The target was a UbiC transcription regulator-associated domain-containing protein from Sphingomonas: MYALYFRDLSSRESVTIHKSERLAMDELAARVRLGWLDTLGPRSLDPDVMISRYFETEPAYYSIVKISIRKRNQDI

The starting binder was an antibody Fv: VH: EVQLQQSGAELVKPGASVKLSCTASGFGFNDPQVHWVKQRPEQGLEWIGRIFRYWDSTKYDPKFQGKATITADTSSNTAYLQLSSLTSEDTAVYYCARGLFLYYWGQGTTLTVSS VL: DIVLTQSQKFMSTSVGDRVSVTCKASQNVYNFLAWYQQKPGQSPKALIYSASNRQSGVPDRFTGSGSGTDFTLTISNVQSEDLAEYFCQQRYGSPLTFGGGTKLEIK

Computed backbone of the complex, before any changes:
């Protein structure tokens, strides 16, 4: 499981939970597309370029963290 | 606290290939982009390319197309730079860089290509 | 390729002085410009991102300014530990490119 932390250009924060890092990145890319501002310059159709340009601008930030799930002892 | 540990110095012959590595460690760090940068004393810093590891998306400076291959192993948080058909022009220090705004840099790997 | 020109290859200064390192882009890079410090034998250290934003832990005496094609890194109250080479980098276009560098020497 993976947690996506996202702070947008308006300083609004969110955390979402995803089964994979790819799904977390897909969600991040979708949010960046929806929140794109013309002042950032052209929005690239390449998600790598788009994400890099978006997150070079304050206050935008993201983090993807693996969530460890501890098993109970009786699962052995 | 993120740390980038690069593989050790390499001394190789012309025409050979070499594979350099960059391993990230630190709790909570998961930036999918890894960039590689070449530095020669008189040539400055040259961006080689980057990998977006979870989409297996790579981009290279055209100067390094066919020379460099960037790969990653997500299970070990390790990125690799393979350089092929080595010449003296490939003698340099190679850095990996990661993180938002390329904040984290490895210590560098010295590659020497000598007859 | 977007060419970044740092017209001053070398600069000499004294402790306490104010110096400015310039970087000119061959085309508009908006604010997608970074500055790095590299001390002899060390990896580059990120100083400034997005033209004017200080990286965490960078002293207030380092200031980035400019947008578009003309950018400046200003070091006020220069310290002896500021002896380094300074590079600009653009992250707007592919490939990413660096300036040729400016070596700052302390008299």
């Amino acid at each position: 499981m993976y947690a996506l932390y996202f702070r947008d250009l308006s300083s609004r924060e969110s955390v979402t939970i995803h089964k994979s890092e790819r799904l977390a990145m897909d969600e991040l890319a979708a949010r960046v597309r929806l929140g794109w501002l013309d002042t950032l310059g052209p929005r690239s159709l390449d998600p790598d370029v788009m994400i890099s340009r978006y997150f070079e601008t304050e206050p935008a930030y993201y983090s993807i963290v693996k969530i460890s799930i501890r098993k109970r002892n009786q699962d052995i | 606290e993120v740390q980038l540990q690069q593989s050790g110095a390499e001394l190789v012959k012309p025409g050979a290939s070499v594979k350099l590595s960059c391993t990230a460690s630190g709790f909570g760090f998961n930036d999918p982009q890894v960039h590689w940068v070449k530095q020669r004393p008189e040539q400055g810093l040259e961006w080689i390319g980057r990998i977006f590891r979870y989409w297996d998306s790579t981009k290279y400076d055209p100067k390094f197309q066919g020379k460099a291959t960037i790969t990653a192993d997500t299970s070990s948080n390790t990125a690799y730079l393979q350089l092929s058909s080595l010449t003296s022009e490939d003698t340099a220090v190679y850095y990996c860089a990661r993180g938002l705004f390329l904040y984290y840099w490895g210590q560098g790997t010295t590659l020497t290509v000598s007859s | 390729d977007i060419v970044l020109t740092q017209s001053q290859k070398f600069m000499s200064t004294s402790v306490g002085d104010r110096v400015s390192v310039t970087c000119k882009a061959s085309q508009n890079v908006y604010n997608f410009l970074a500055w790095y410090q590299q001390k002899p034998g060390q990896s580059p250290k990120a100083l400034i991102y997005s033209a004017s934003n200080r990286q965490s832990g960078v002293p207030d005496r380092f200031t980035g300014s400019g947008s578009g094609t003309d950018f400046t890194l200003t070091i006020s109250n220069v310290q002896s530990e500021d002896l380094a080479e300074y590079f600009c980098q653009q992250r707007y276009g592919s490939p990413l490119t660096f300036g040729g560098g400016t070596k700052l020497e302390i008299k």

Numbering is sequential along each chain; binder residues carry VH or VL, and unprefixed residues belong to the target. The structures and binding effects described here may be plausible, but all were computed and none measured.

The site combined hydrophobic surface with many acidic side chains. In the starting model, CDR-H2 covered M25, A29, P47 and I51 and formed salt bridges with E21, D46 and D48. CDR-H3 lay against F55 and E56, while the VL loops reached P42, R53 and E56.

## VH Y54M/F101R

VH Y54 in CDR-H2 lay against E21 and hydrogen-bonded to it, while VH F101 in CDR-H3 rested on F55 and E56. The predicted effect of VH Y54M/F101R on binding was strongly positive, and this mutant became the parent sequence.

The methionine touched both E21 and M25. The arginine stayed against E56 and hydrogen-bonded to the backbone of F55 and A60. A positive side chain probably suited this acidic stretch, although the mutant could not apportion the gain between its mutations.

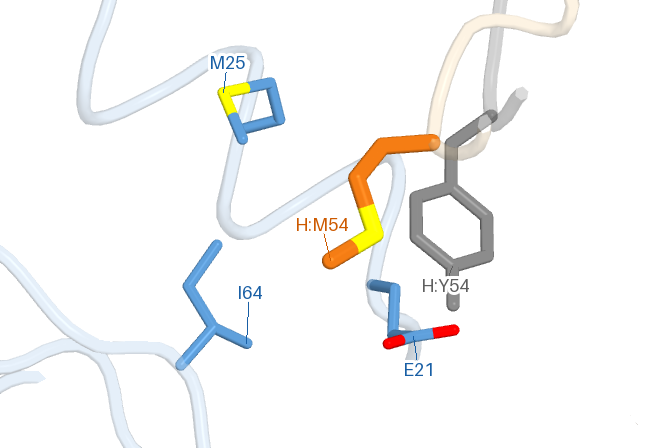
VH Y54M is shown with the old side chain in gray, the new one in orange, and target residues E21, M25 and I64 in blue. Only one of the repeated predictions is pictured each time, with dashes for its possible hydrogen bonds; the text follows the consensus of the predictions, so the two can differ.

## VL S94D

VL S94 in CDR-L3 made no consistent contact with the target. Introducing VL S94D gave tighter predicted binding, and the mutation was carried forward.

The aspartate sat near D46, where like charges should repel, so its own contacts did not explain the gain. Elsewhere, VH N30 gained a hydrogen bond to E21 and VL Y92 settled against P42, which may indicate an indirect effect.

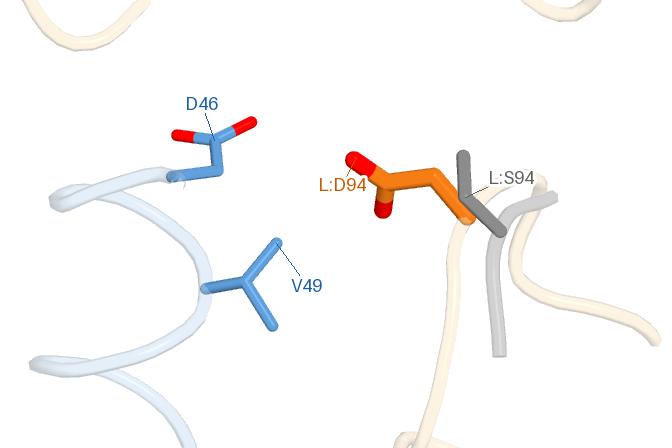
VL S94D is shown with target residues D46 and V49.

## VL Y30F

VL Y30 in CDR-L1 lay across G41 and P42 in a target loop. The computed affinity conferred by VL Y30F roughly equalled that of the parent sequence, which was retained.

Phenylalanine covered the same residues, suggesting that the hydroxyl contributed little.

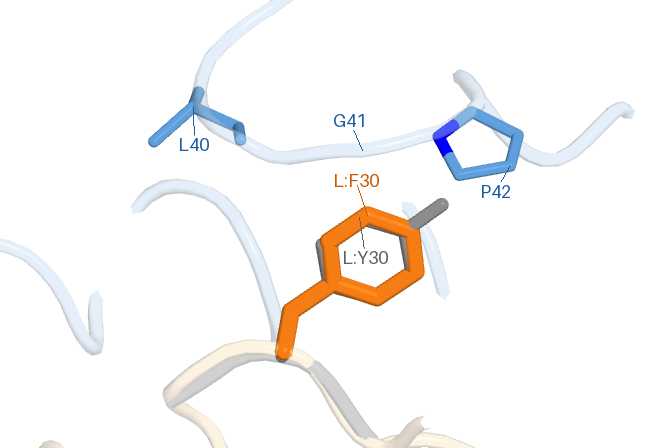
VL Y30F appears with target residues L40, G41 and P42.

## VL Y92E

VL Y92 in CDR-L3 rested against P42 and R53, and its backbone hydrogen-bonded to R53. In the VL Y92E mutant, the modelled interaction was greatly weakened, and the mutation was dropped.

Glutamate kept the backbone bond and added a salt bridge to R53, but lost the packing against both residues. The ion pair was apparently a poor substitute for an aromatic face against proline and arginine.

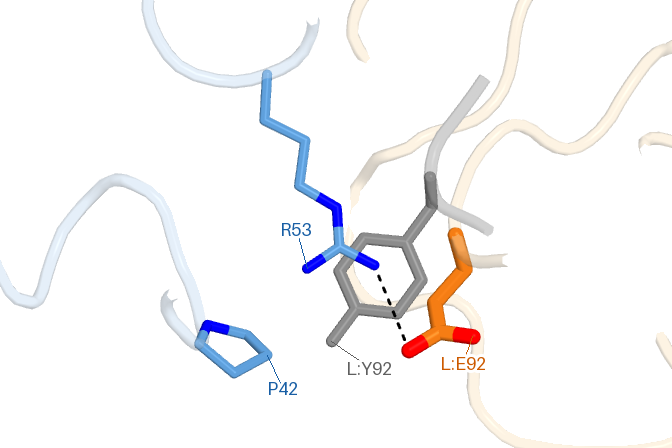
VL Y92E is drawn with target residues P42 and R53.

## VH F52I

VH F52 in CDR-H2 touched M25, D48 and I51. The binder with VH F52I was predicted to underperform the parent sequence and was set aside.

Isoleucine reached only D48. Losing hydrophobic contact with M25 and I51 may have contributed, but VH N30 also switched its hydrogen bond from E21 to Y61, so the cause was not necessarily local.

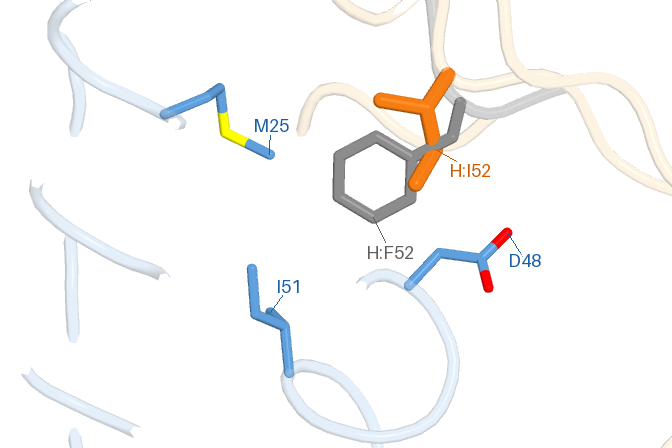
VH F52I is shown with target residues M25, D48 and I51.

## VH F52V/VL Y49H

This mutant replaced the same VH F52 ring with valine and put histidine at VL Y49, a framework residue that hydrogen-bonded to E58. The predicted effect on binding was about neutral, and neither mutation was kept.

Valine only grazed D48, whereas histidine lay against E56 and E58 and hydrogen-bonded to the E56 backbone. Given the isoleucine result, histidine may have offset a loss at VH 52, but neither mutation was tested alone.

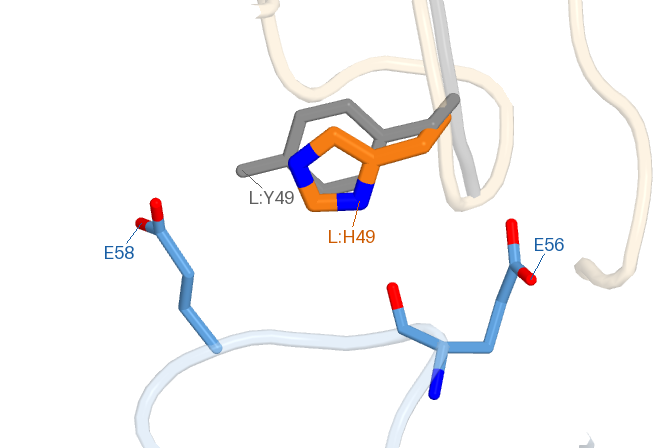
VL Y49H appears with target residues E56 and E58.

## VH W55Q

VH W55 in CDR-H2 contacted R22, M25, A29, P47, D48 and I51 and hydrogen-bonded to D26. Introducing VH W55Q gave much looser predicted binding, so tryptophan stayed.

Glutamine found no lasting partner, and neighbouring VH M54 lost contact with I64. The broad indole had probably anchored the loop by bridging two helical segments, which a smaller, polar side chain could not do.

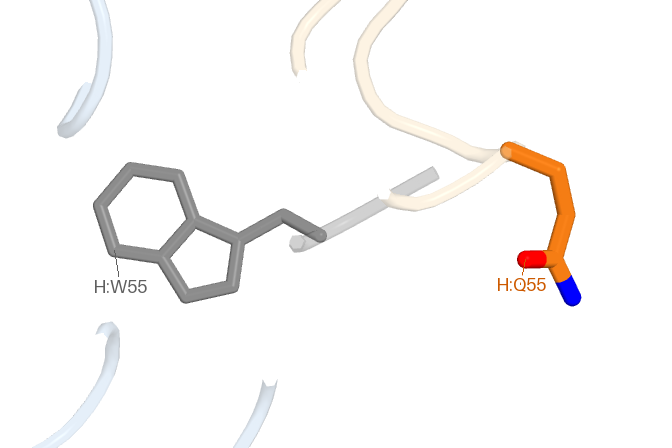
VH W55Q is shown with the old binder laid onto the new pose and no target residue close enough to draw.

## VL F32Q

VL F32 in CDR-L1 sat against L40, R53 and E56. The expected affinity with VL F32Q trailed that of the parent sequence, and the mutation was discarded.

Glutamine still touched R53 and E56 but exchanged packing against L40 for a hydrogen bond to its backbone. That bond probably did not repay the lost nonpolar contact and the cost of desolvating an amide.

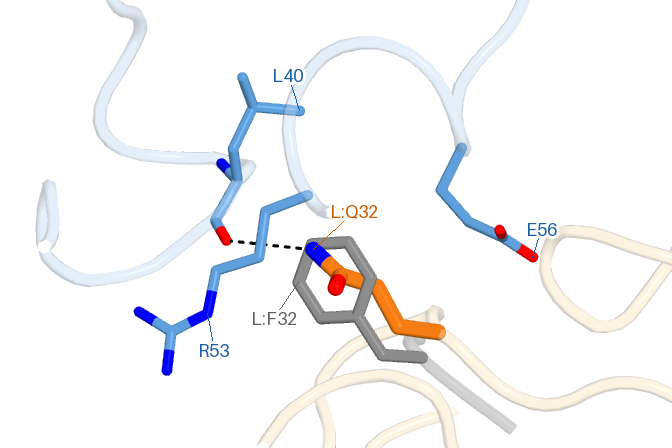
VL F32Q is drawn with target residues L40, R53 and E56.

## VH L100F

In the parent sequence, VH L100 in CDR-H3 touched only Y61. In the VH L100F mutant, the modelled interaction was strengthened, making this the new parent sequence.

Phenylalanine reached I51, S52, F55 and Y62, and its larger ring probably filled this mostly hydrophobic patch more completely. CDR-H2 contacts also shifted, with VH R50 regaining its starting salt bridge to D48, and VH S57 and VH K59 closing against the same residue.

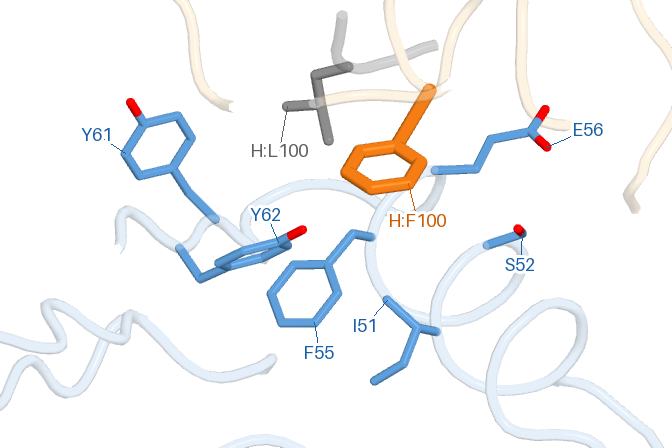
VH L100F is shown with target residues I51, S52, F55, E56, Y61 and Y62.

## VL Y30F/Y92F

VL Y30 now covered L40, G41 and P42, while VL Y92 held R53 through packing and a backbone hydrogen bond. The binder with VL Y30F/Y92F roughly matched the parent sequence in predicted binding, and both tyrosines were retained.

The phenylalanines preserved those contacts, and VL F92 also touched P42. The rings therefore seemed to matter more than their hydroxyls.

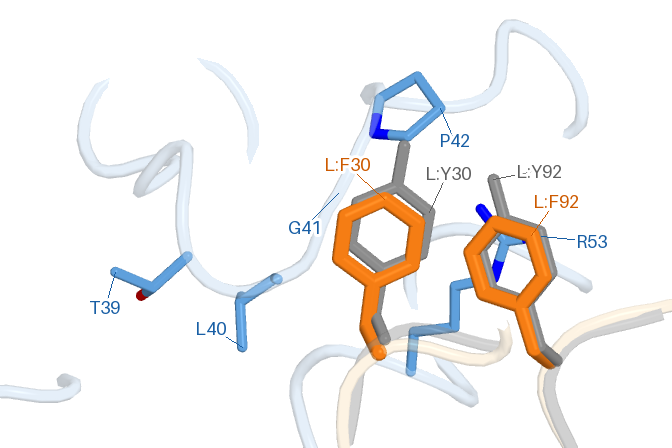
VL Y30F/Y92F appears with target residues T39, L40, G41, P42 and R53.

## VH F52Y

VH F52 now rested on D48 and I51. The computed effect of VH F52Y on binding was essentially neutral, leaving the parent sequence unchanged.

Tyrosine kept both contacts and added a hydrogen bond to Y62. The hydroxyl evidently fitted, but its new bond may only have replaced one to water.

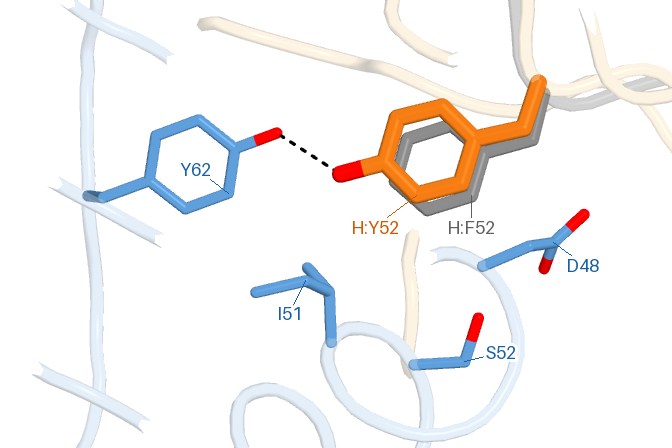
VH F52Y is drawn with target residues D48, I51, S52 and Y62.

## VH R101K

VH R101 lay along E56, hydrogen-bonded to its backbone and formed a salt bridge with E58. When VH R101K was introduced, predicted binding held about steady, and arginine was kept.

Lysine lost the backbone bond but preserved the salt bridge and touched both glutamates. A positive charge on a long side chain appeared to be sufficient.

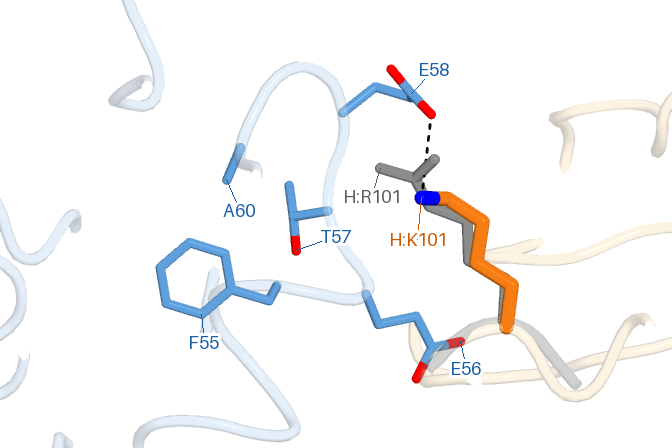
VH R101K is shown with target residues F55, E56, T57, E58 and A60.

## VL Y49K

The framework residue VL Y49 still hydrogen-bonded to E58. The predicted affinity conferred by VL Y49K fell below that of the parent sequence, and the mutation was not adopted.

Lysine formed a salt bridge with E58, while packing was lost elsewhere at D48 and L40. Since VH R101 already paired with E58, another cation may have added too little to make up for the missing ring.

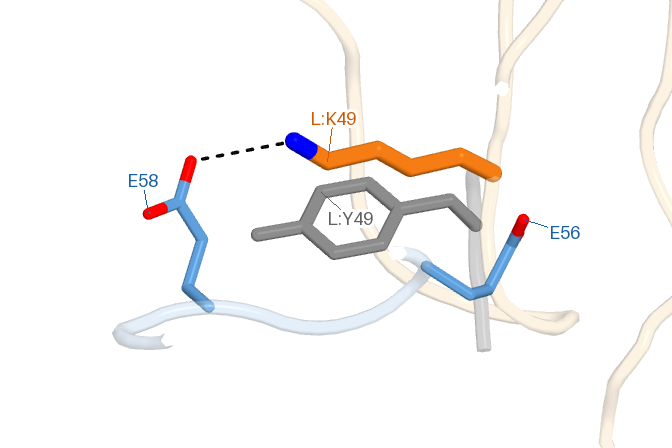
VL Y49K appears with target residues E56 and E58.

## VH Q33E

VH Q33 in CDR-H1 hydrogen-bonded to S52. In the VH Q33E mutant, the computed interaction was weakened, so glutamine stayed.

Glutamate kept that bond, but D48 lost its salt bridge with VH R50 and its packing with VH S57 and VH K59. Because the side chain hardly changed shape, the likely cause was added negative charge near the helix carrying D48.

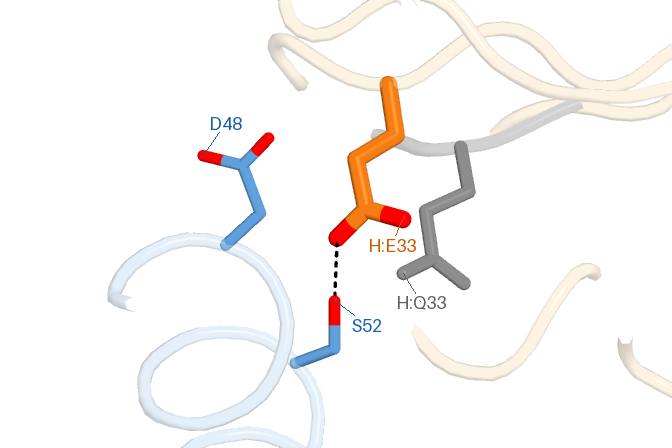
VH Q33E is drawn with target residues D48 and S52.

## VH R101L

VH R101L placed a nonpolar side chain where arginine had engaged E56 and E58. This binder was predicted to underperform the parent sequence by a wide margin and was dropped.

Leucine still touched E56 but made neither the backbone hydrogen bond nor the E58 salt bridge. As lysine had done without that hydrogen bond, the missing charge was the likelier explanation.

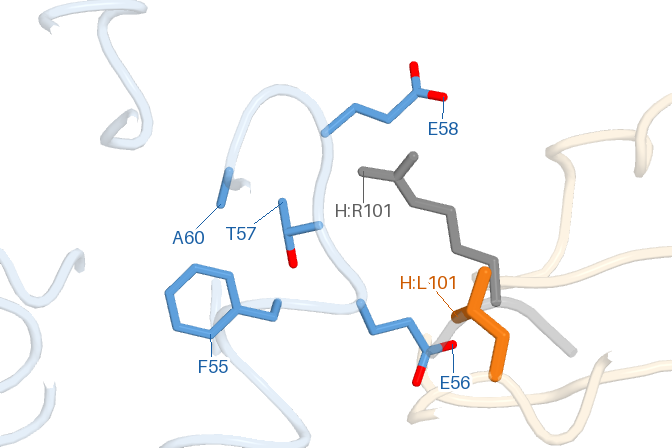
VH R101L is shown with target residues F55, E56, T57, E58 and A60.

## The resulting design

The best design carried VH Y54M/L100F/F101R and VL S94D: VH: EVQLQQSGAELVKPGASVKLSCTASGFGFNDPQVHWVKQRPEQGLEWIGRIFRMWDSTKYDPKFQGKATITADTSSNTAYLQLSSLTSEDTAVYYCARGFRLYYWGQGTTLTVSS VL: DIVLTQSQKFMSTSVGDRVSVTCKASQNVYNFLAWYQQKPGQSPKALIYSASNRQSGVPDRFTGSGSGTDFTLTISNVQSEDLAEYFCQQRYGDPLTFGGGTKLEIK

It was predicted to bind far better than the starting Fv, and its interface was modelled with confidence.

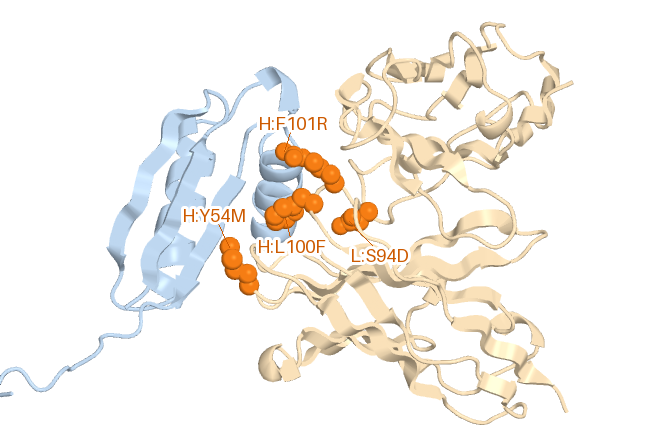
The whole final complex is shown with the target in pale blue, the binder in pale orange, and side chains that differ from the start as orange spheres.

The predictions favored aromatic side chains over the target's hydrophobic surface: tryptophan at VH 55 against M25, A29, P47 and I51, phenylalanine at VH 100 against I51, F55 and Y62, and phenylalanine or tyrosine at VH 52. Around L40, P42 and R53, they favored phenylalanine at VL 32 and accepted either phenylalanine or tyrosine at VL 30 and VL 92.

Beside E56 and E58, the models preferred arginine or lysine at VH 101, with tyrosine over lysine at VL 49. At S52, they preferred neutral glutamine at VH 33. VH M54 and VL D94 were less well understood, since the first was never tested alone and the second helped without a clear contact.

The predictions argued most strongly against VH W55Q, VH R101L and VL Y92E, and also against VH F52I, VH Q33E, VL F32Q and VL Y49K. Where a single mutation traded an aromatic ring for a new hydrogen bond or salt bridge, predicted binding fell.